# A minibinder on the surface of a Xenorhabdus XRE regulator

The surface to be covered was a greasy patch between helices, built from a phenylalanine, two isoleucines, a leucine and an alanine. Along it ran a polar rim of asparagine, serine and threonine, leading to a loop with a glutamate and an arginine. It belonged to our target, a putative XRE-family transcriptional regulator from Xenorhabdus.

Target sequence: MSTMGSRITKERNRLNINQSTFETFIECPRNSLWRYEQDEIPLEGTHLQRLAAIGFDVAYILTGNRIQIMDISIEEQGIIEQYRAMTEASRLKLQKAGNSIAYGRNRESVRLK

Starting minibinder, 90 residues: SSLKEAVRRYKEDHPGRGASLAVIILSALPLFVEKGANVAELIQKQQNYEGEPTREELIEILMEFGFSREEAEEIVDEDIEKYPEFFPDN

Here is the predicted structure of the unmutated complex.
Amino acid sequence: MSTMGSRITKERNRLNINQSTFETFIECPRNSLWRYEQDEIPLEGTHLQRLAAIGFDVAYILTGNRIQIMDISIEEQGIIEQYRAMTEASRLKLQKAGNSIAYGRNRESVRLK
Amino acid sequence: SSLKEAVRRYKEDHPGRGASLAVIILSALPLFVEKGANVAELIQKQQNYEGEPTREELIEILMEFGFSREEAEEIVDEDIEKYPEFFPDN
């Protein structure tokens, strides 16, 4: 099981940022990185803000889990893949049918100019 | 102050490396975030840059990361005025 400190190390390595560079851009004291990475002291909120701005996955650091950008179900993913496999003509037919189902029957069509 | 202290310590630890790009990244971090610039890549560039970039080189770096020349000149020249100790004669 990973620790918070080990996840800091993993993110720093993923971003190819060495210790002195990390300490500079996070504005933390010289030689303090080891203490964070060894779980001796916790990161503060201002450090987390700077880490996020730089591109560290702070949700992963804090929880051990990465947050997905899109929250779609397995069923929804399957529908997306079926749609992608269709011809363009079939996609258009599905879009029209889907609009009708989602917004109710007999809603007025978008007026064309 | 805290920015100056961080950069001075970095220079002490890396005497052959310039500090001007580090000053720009630290002072303008919100602008980079707002622009959608890859800040980690900017930091990697500072980490790997030997010597001190010239004013023109700093402008060119910022343009690679999405700033117009006018925006880059304003950012660089503001920091030259505000933190002259980290920008040598160039």

No affinity experiment stood behind what follows; the structures and the outcomes were all predictions.

At the start, the binder's first helix followed the rim toward target Glu27 and Arg30. Its second lay over target Phe25 and Ala53, and its third spanned target Ile54, Leu15 and the loop from Asn16 to Asn18. A script chose the mutations, all in the binder, and each mutant was built from the running best and compared with it.

## Around the hydrophobic patch

The first mutant combined p.Ser2Glu and p.Val39Ala, which seemed in the prediction to hurt binding. Binder Ser2 had hydrogen-bonded to target Glu27, whereas glutamate set one negative charge beside another. In the third helix, valine had rested against target Ile54, which alanine hardly reached. Either repulsion or lost packing could have been responsible, and neither mutation was kept.

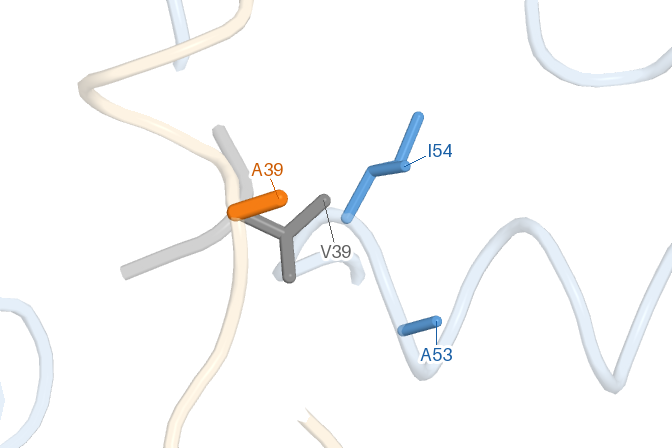
Here p.Val39Ala is shown near target Ala53 and Ile54, with the old side chain in gray, the new one in orange and target residues in blue. Dashes in these pictures mark polar contacts in a single prediction; some don't hold up in repeat predictions, and the text doesn't count them.

Relative to the running best, p.Glu12Leu with p.Gln44Lys made a far poorer predicted binder. Binder Glu12 had formed a salt bridge with target Arg30, and binder Gln44 a hydrogen bond to the backbone of target Leu15. The mutant could not be placed reliably, so its contacts were unknown. Leucine cannot form a salt bridge, but the blame could not be divided between the mutations.

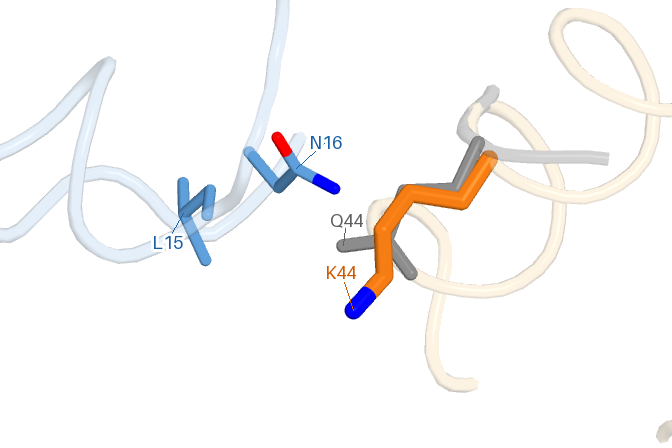
The p.Gln44Lys site is shown with target Leu15 and Asn16.

With p.Leu29Lys set against the running best, the computed advantage went to the running best. This second-helix leucine had leaned on target Ala53; lysine instead hydrogen-bonded to the backbone of target Phe25. The new bond probably did not repay the cost of bringing a charge onto a nonpolar surface.

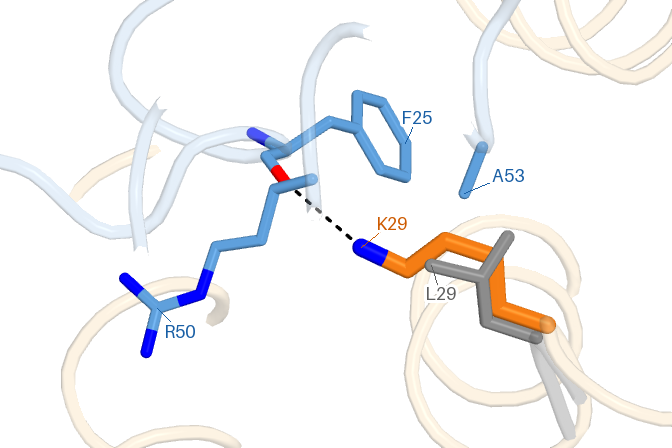
This view shows p.Leu29Lys among target Phe25, Arg50 and Ala53.

For p.Ala6Leu, predicted binding went up. Alanine in the first helix had only grazed target Thr24 and Glu27, while leucine settled against Glu27, plausibly filling spare room beside the carbon portion of that side chain. Binder Arg9 also gained a hydrogen bond to the backbone of target Glu23, although binder Gln47 lost its packing against target Ile17. This mutant became the running best.

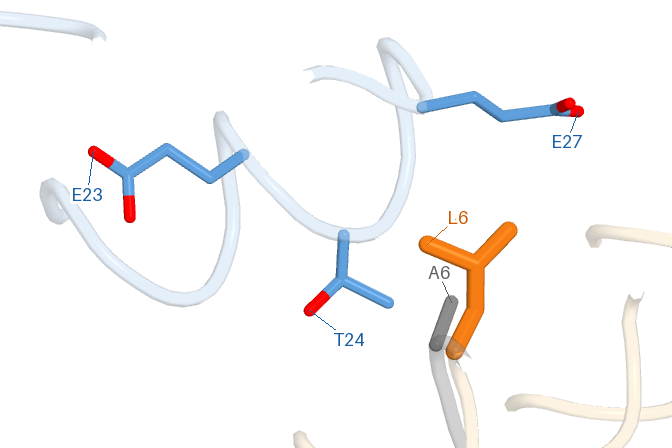
The p.Ala6Leu site is shown beside target Glu23, Thr24 and Glu27.

The sequence containing p.Ile25Phe was predicted to bind the target far more loosely. Binder Ile25, in the second helix, had sat against target Phe25, and the mutant yielded no trustworthy arrangement of the complex. Both side chains are hydrophobic, so the size or shape of the rigid ring was the likelier problem.

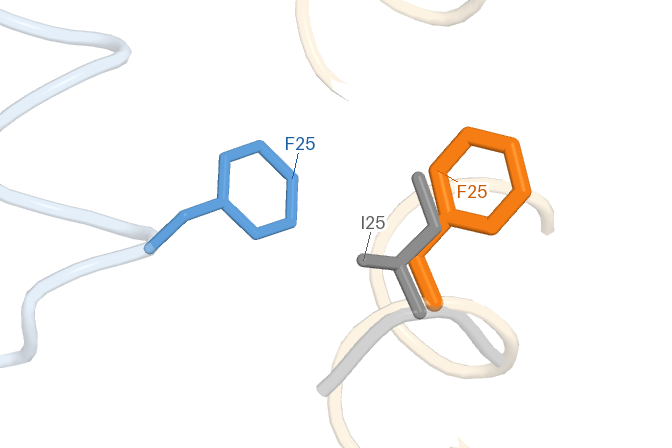
The binder's p.Ile25Phe is overlaid on the earlier pose beside the target's own Phe25.

Next came p.Ala40Met, which appeared to hurt modelled binding. In the third helix, alanine had touched target Leu15 and shared a backbone-to-backbone hydrogen bond with target Ile54. Methionine kept both and added packing against target Ile17, Ile54 and Phe56. Meanwhile, binder Leu29 lost target Ala53 and binder Ile43 lost target Ile17, suggesting that the longer side chain gained its contacts at its neighbours' expense.

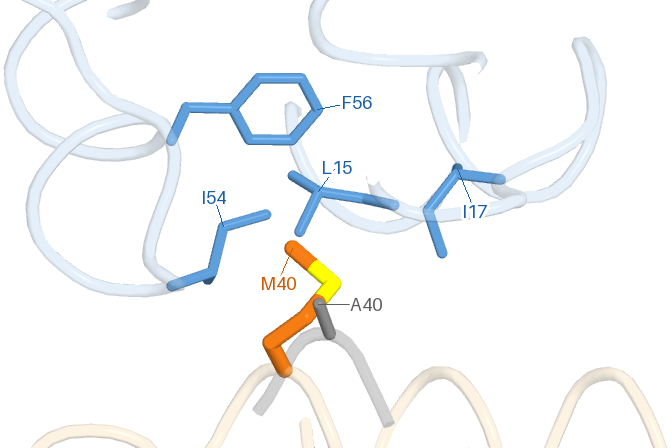
Here p.Ala40Met is shown with target Leu15, Ile17, Ile54 and Phe56.

## The third helix and the margins

Relative to the running best, p.Glu34Lys with p.Gln46Ala made a better predicted binder. Binder position 34 had no lasting target contact with either charge, and alanine gave up the contact that binder Gln46 had made with target Phe25. Elsewhere, binder His14 gained a hydrogen bond to target Thr21, while binder Ala22 eased off target Phe25. The local contacts did not explain the gain, and both mutations were carried forward.

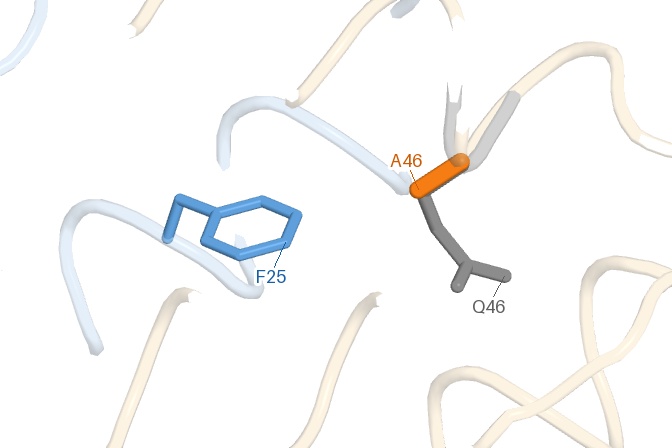
The p.Gln46Ala site is shown next to target Phe25.

When p.Leu6Ala, p.Val39Asp and p.Gln47Ile together met the running best, the running best held a large predicted advantage. No dependable pose emerged, but each mutation offered a possible cause. The first undid the leucine lying against target Glu27, and the second put an acid where valine had met target Ile54. The third removed an amide that had hydrogen-bonded to the backbone of target Asn16 and Asn18 and to the side chains of target Asn18 and Thr21.

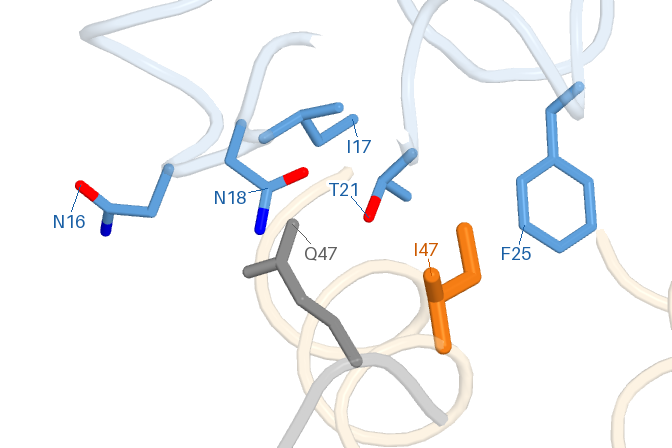
Here p.Gln47Ile is overlaid on the earlier pose near target Asn16, Ile17, Asn18, Thr21 and Phe25.

With p.Pro15Gly, p.Val23Ala and p.Ala37Val, computed binding rose. Binder positions 15 and 37 lay in loops and position 23 in the second helix, and none held a persistent target contact before or after. Binder Leu29 did gain packing against target Ile54, so the effect may have been an indirect adjustment of how the helices sat. All three entered the running best, with no way to credit any one.

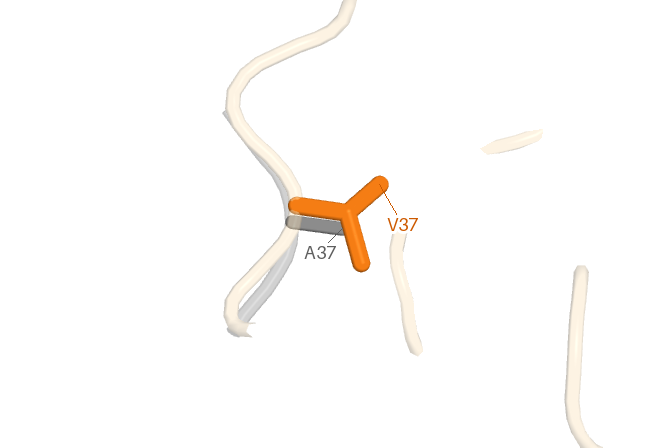
The p.Ala37Val site is shown with no target residue near enough to draw.

## The polar rim and the arginine loop

The sequence containing p.Arg9Met and p.Asp13Asn was expected to bind much more loosely. In the first helix, Arg9 had hydrogen-bonded to the backbone of target Glu23 and Cys28, despite lying near the like charge of target Arg30. Methionine offered only packing, against target Glu23, Thr24 and Arg30. Asparagine stayed against target Ser20 but lost aspartate's salt bridge to target Arg30. The missing polar bonds apparently outweighed any relief from repulsion.

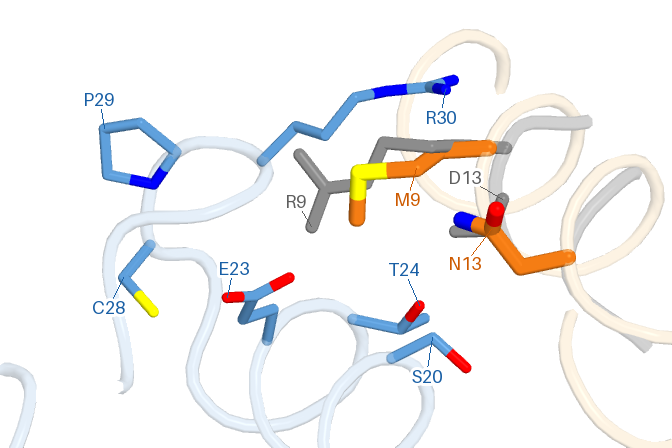
Both p.Arg9Met and p.Asp13Asn are shown with target residues including Ser20, Glu23, Cys28 and Arg30.

The pair p.Tyr10Ala and p.Gln47Arg seemed to hurt predicted binding badly. Binder Tyr10 had covered target Thr21 and Thr24, and binder Gln47 had made its hydrogen bonds around target Asn18. The mutant's placement was too uncertain to read. Alanine may have left a gap, and arginine, longer than glutamine and lacking its acceptor oxygen, may have fitted the loop poorly.

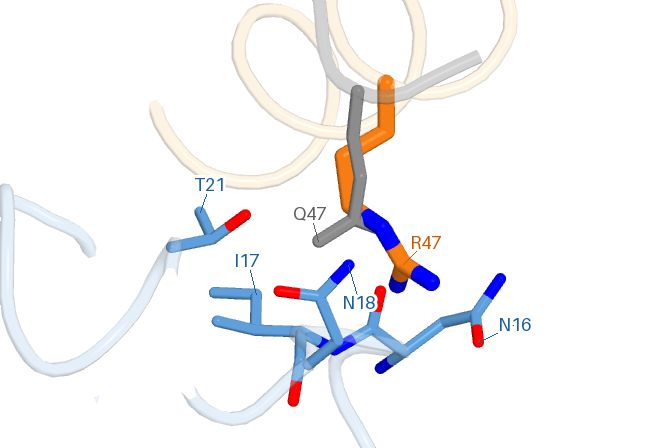
Here p.Gln47Arg is overlaid on the earlier pose by target Asn16, Ile17, Asn18 and Thr21.

Compared with the running best, p.Leu6Ser with p.His14Pro gave a much poorer binder in the model. Leucine had contacted target Thr24 and Glu27, while serine merely brushed Thr24. Histidine had hydrogen-bonded to target Asn18, Ser20 and Thr21; proline kept none of this and may also have disturbed the end of the first helix. The binder shifted on the target, and a new backbone hydrogen bond from binder Gly15 to target Asn18 evidently did not compensate.

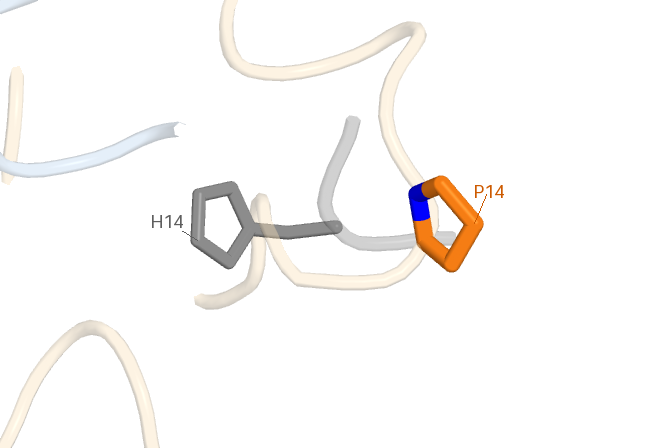
The p.His14Pro site is shown without target residues, none being close enough to draw.

Between the mutant carrying p.Glu12Asp and p.Ala40Arg and the running best, the prediction strongly favored the running best. Aspartate kept glutamate's charge but, one carbon shorter, scarcely reached target Arg30, and the salt bridge disappeared. The new arginine still touched target Leu15, but the backbone hydrogen bond to target Ile54 was gone. Too little reach at one site or too much bulk at the other could have accounted for the drop.

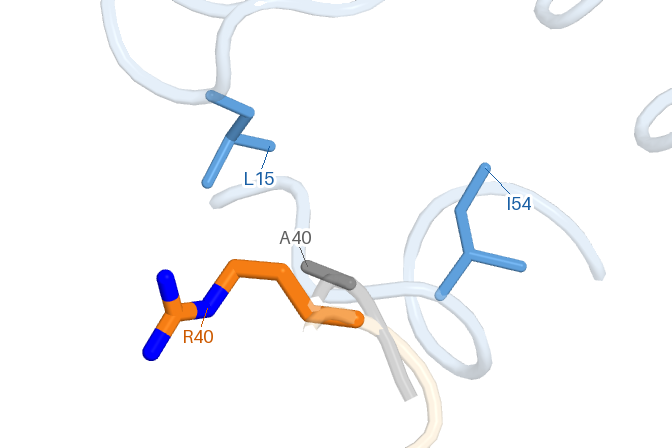
This view shows p.Ala40Arg with target Leu15 and Ile54.

## The target's phenylalanine and its flanks

For p.Ala22Arg with p.Ile25Ala, predicted binding fell sharply. Both second-helix positions had faced target Phe25, binder Ala22 lightly and binder Ile25 closely. No reliable pose was found, but adding a bulky charge while removing hydrophobic cover would plausibly have suited that ring poorly.

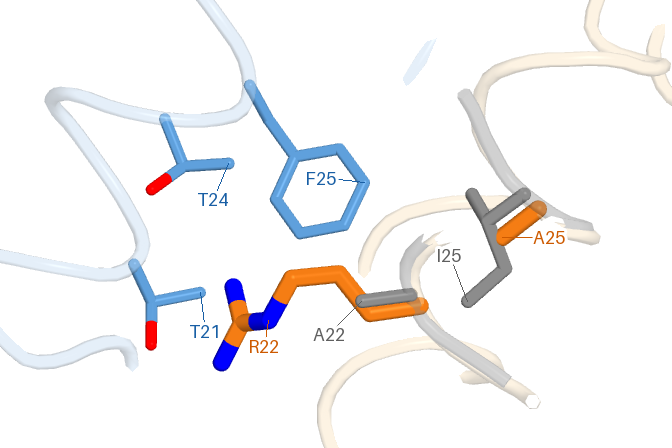
Both p.Ala22Arg and p.Ile25Ala are overlaid on the earlier pose near target Thr21, Thr24 and Phe25.

The sequence containing p.Ile25Phe, now built on the newer running best, bound far more loosely in the prediction. This time the complex could be read, and the new ring lay against target Phe25 as isoleucine had. However, binder His14 lost its hydrogen bonds to target Asn18 and Thr21 and its packing against target Ser20. Extra bulk over the patch may have unseated the binder along the rim.

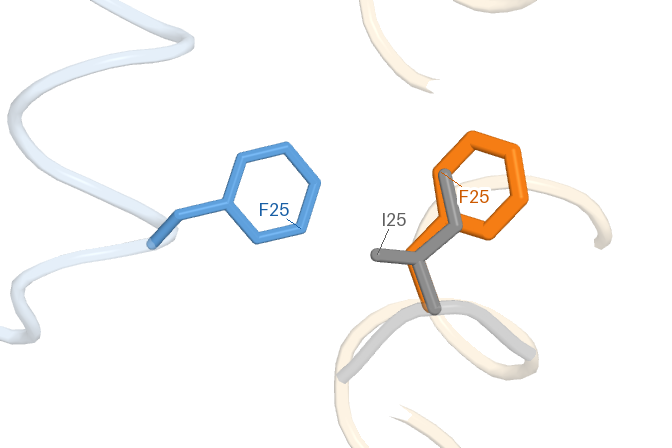
The binder's p.Ile25Phe is shown with target Phe25.

Together, p.Arg9Tyr and p.Leu29Val appeared to hurt computed binding. Tyrosine stayed against target Arg30 but lacked arginine's hydrogen bonds to the backbone of target Glu23 and Cys28. Valine only skimmed target Ala53, where leucine had covered both Ala53 and Ile54. Either loss could have mattered.

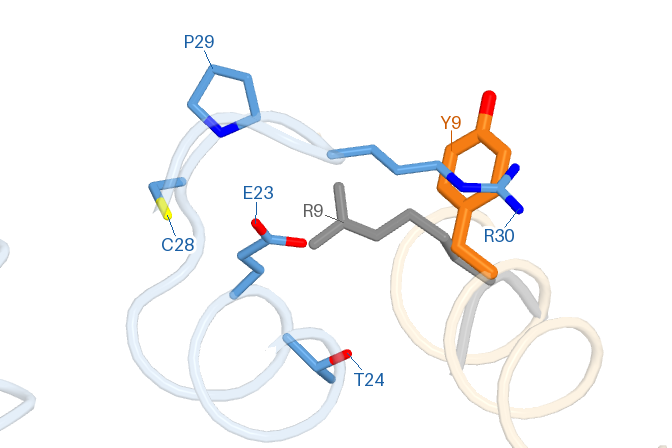
Here p.Arg9Tyr is shown with target Glu23, Thr24, Cys28, Pro29 and Arg30.

Relative to the running best, p.Ala22Met with p.Ile25Val made a poorer predicted binder. Methionine met target Phe25 more fully than alanine had, and valine retained isoleucine's contact with that ring. Despite some new packing elsewhere, binder Leu6 and Tyr10 came off target Thr24, and binder His14 lost its hydrogen bond to target Thr21. Reshaping the second helix's face again seemed to cost the first helix its fit.

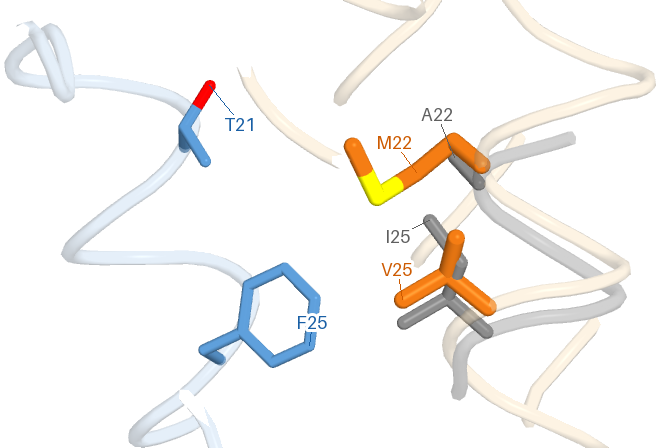
Both p.Ala22Met and p.Ile25Val are shown near target Thr21 and Phe25.

In the comparison of p.Arg9Leu plus p.Ala22Leu with the running best, the modelled advantage lay heavily with the running best. Binder Leu9 touched target Arg30 without arginine's bonds to the target backbone. Binder Leu22 pressed on target Phe25, which alanine had hardly reached, while binder His14 lost packing against target Ser20 and its hydrogen bond to target Thr21. The echo of the methionine mutant suggested crowding, though neither mutation was tested alone.

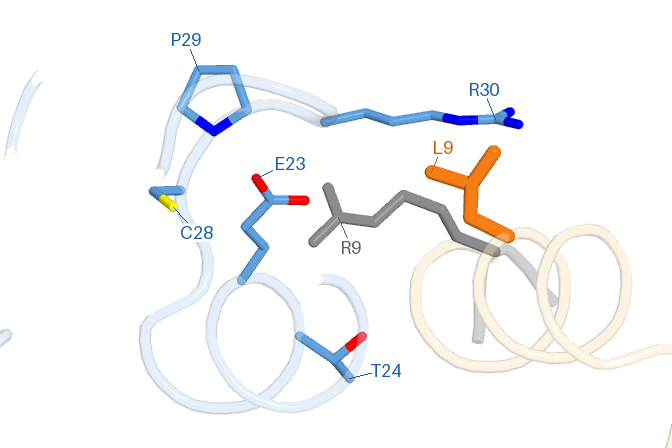
The p.Arg9Leu site is shown with target residues including Glu23, Cys28 and Arg30.

With p.Arg9Asn and p.Val39Ile, expected binding went down. Asparagine hydrogen-bonded to target Arg30 but did not replace arginine's bonds to the target backbone. Isoleucine lay against target Ile54 as valine had, yet binder Leu29 lost both target Ala53 and Ile54. The shorter polar side chain, the disturbed packing or both may have been the cause.

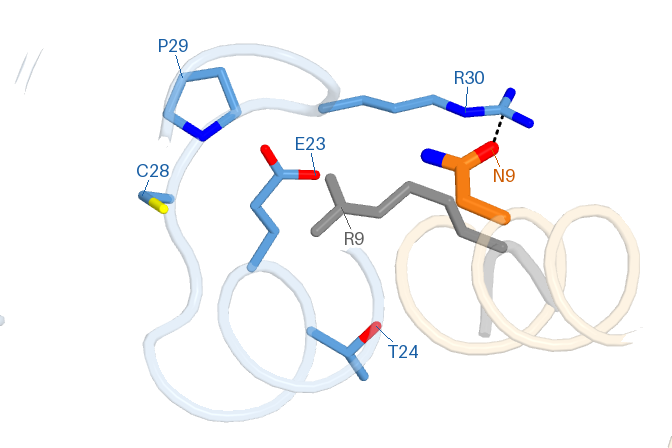
This view shows p.Arg9Asn near target Glu23, Thr24, Cys28, Pro29 and Arg30.

## The interface as a whole

The overall best carried p.Ala6Leu, p.Pro15Gly, p.Val23Ala, p.Glu34Lys, p.Ala37Val and p.Gln46Ala. It was predicted to bind far better than the starting design, with a confidently modelled interface. Of its mutations, only p.Ala6Leu had been tested alone, and only that one placed a side chain steadily against the target.

Final sequence: SSLKELVRRYKEDHGGRGASLAAIILSALPLFVKKGVNVAELIQKAQNYEGEPTREELIEILMEFGFSREEAEEIVDEDIEKYPEFFPDN

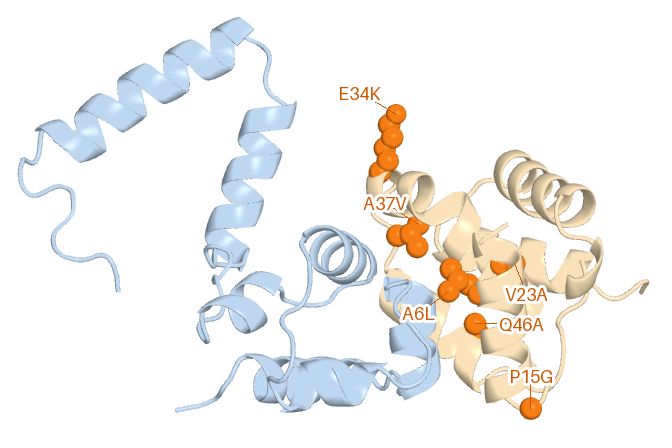
The whole final complex is shown with the target in pale blue, the binder in pale orange and the side chains that differ from the start as orange spheres.

Over the patch, the predictions favored closely fitting aliphatic side chains: binder Ile25 and Leu26 on target Phe25, binder Leu29, Val33 and Val39 around target Ala53 and Ile54, and binder Ile43 bridging target Ile17, Phe25 and Ile54. They also favored leucine at binder position 6 and small alanines at positions 22 and 40, the latter lying backbone to backbone with target Ile54.

Along the rim, the favored designs kept polar groups with suitable reach. Binder His14 and Gln47 bonded around target Asn18 and Thr21, binder Arg9 and Gln44 bonded to the target backbone, binder Glu12 and Asp13 paired with target Arg30, and the ring of binder Tyr10 covered target Thr21 and Thr24. These positions were only mutated in combination, so their individual worth remained an inference.

The predictions argued against a ring at binder position 25, bulk at 22 or 40, charges over the hydrophobic patch, an acid beside target Glu27, and trading the rim's hydrogen bonds and salt bridges for extra packing.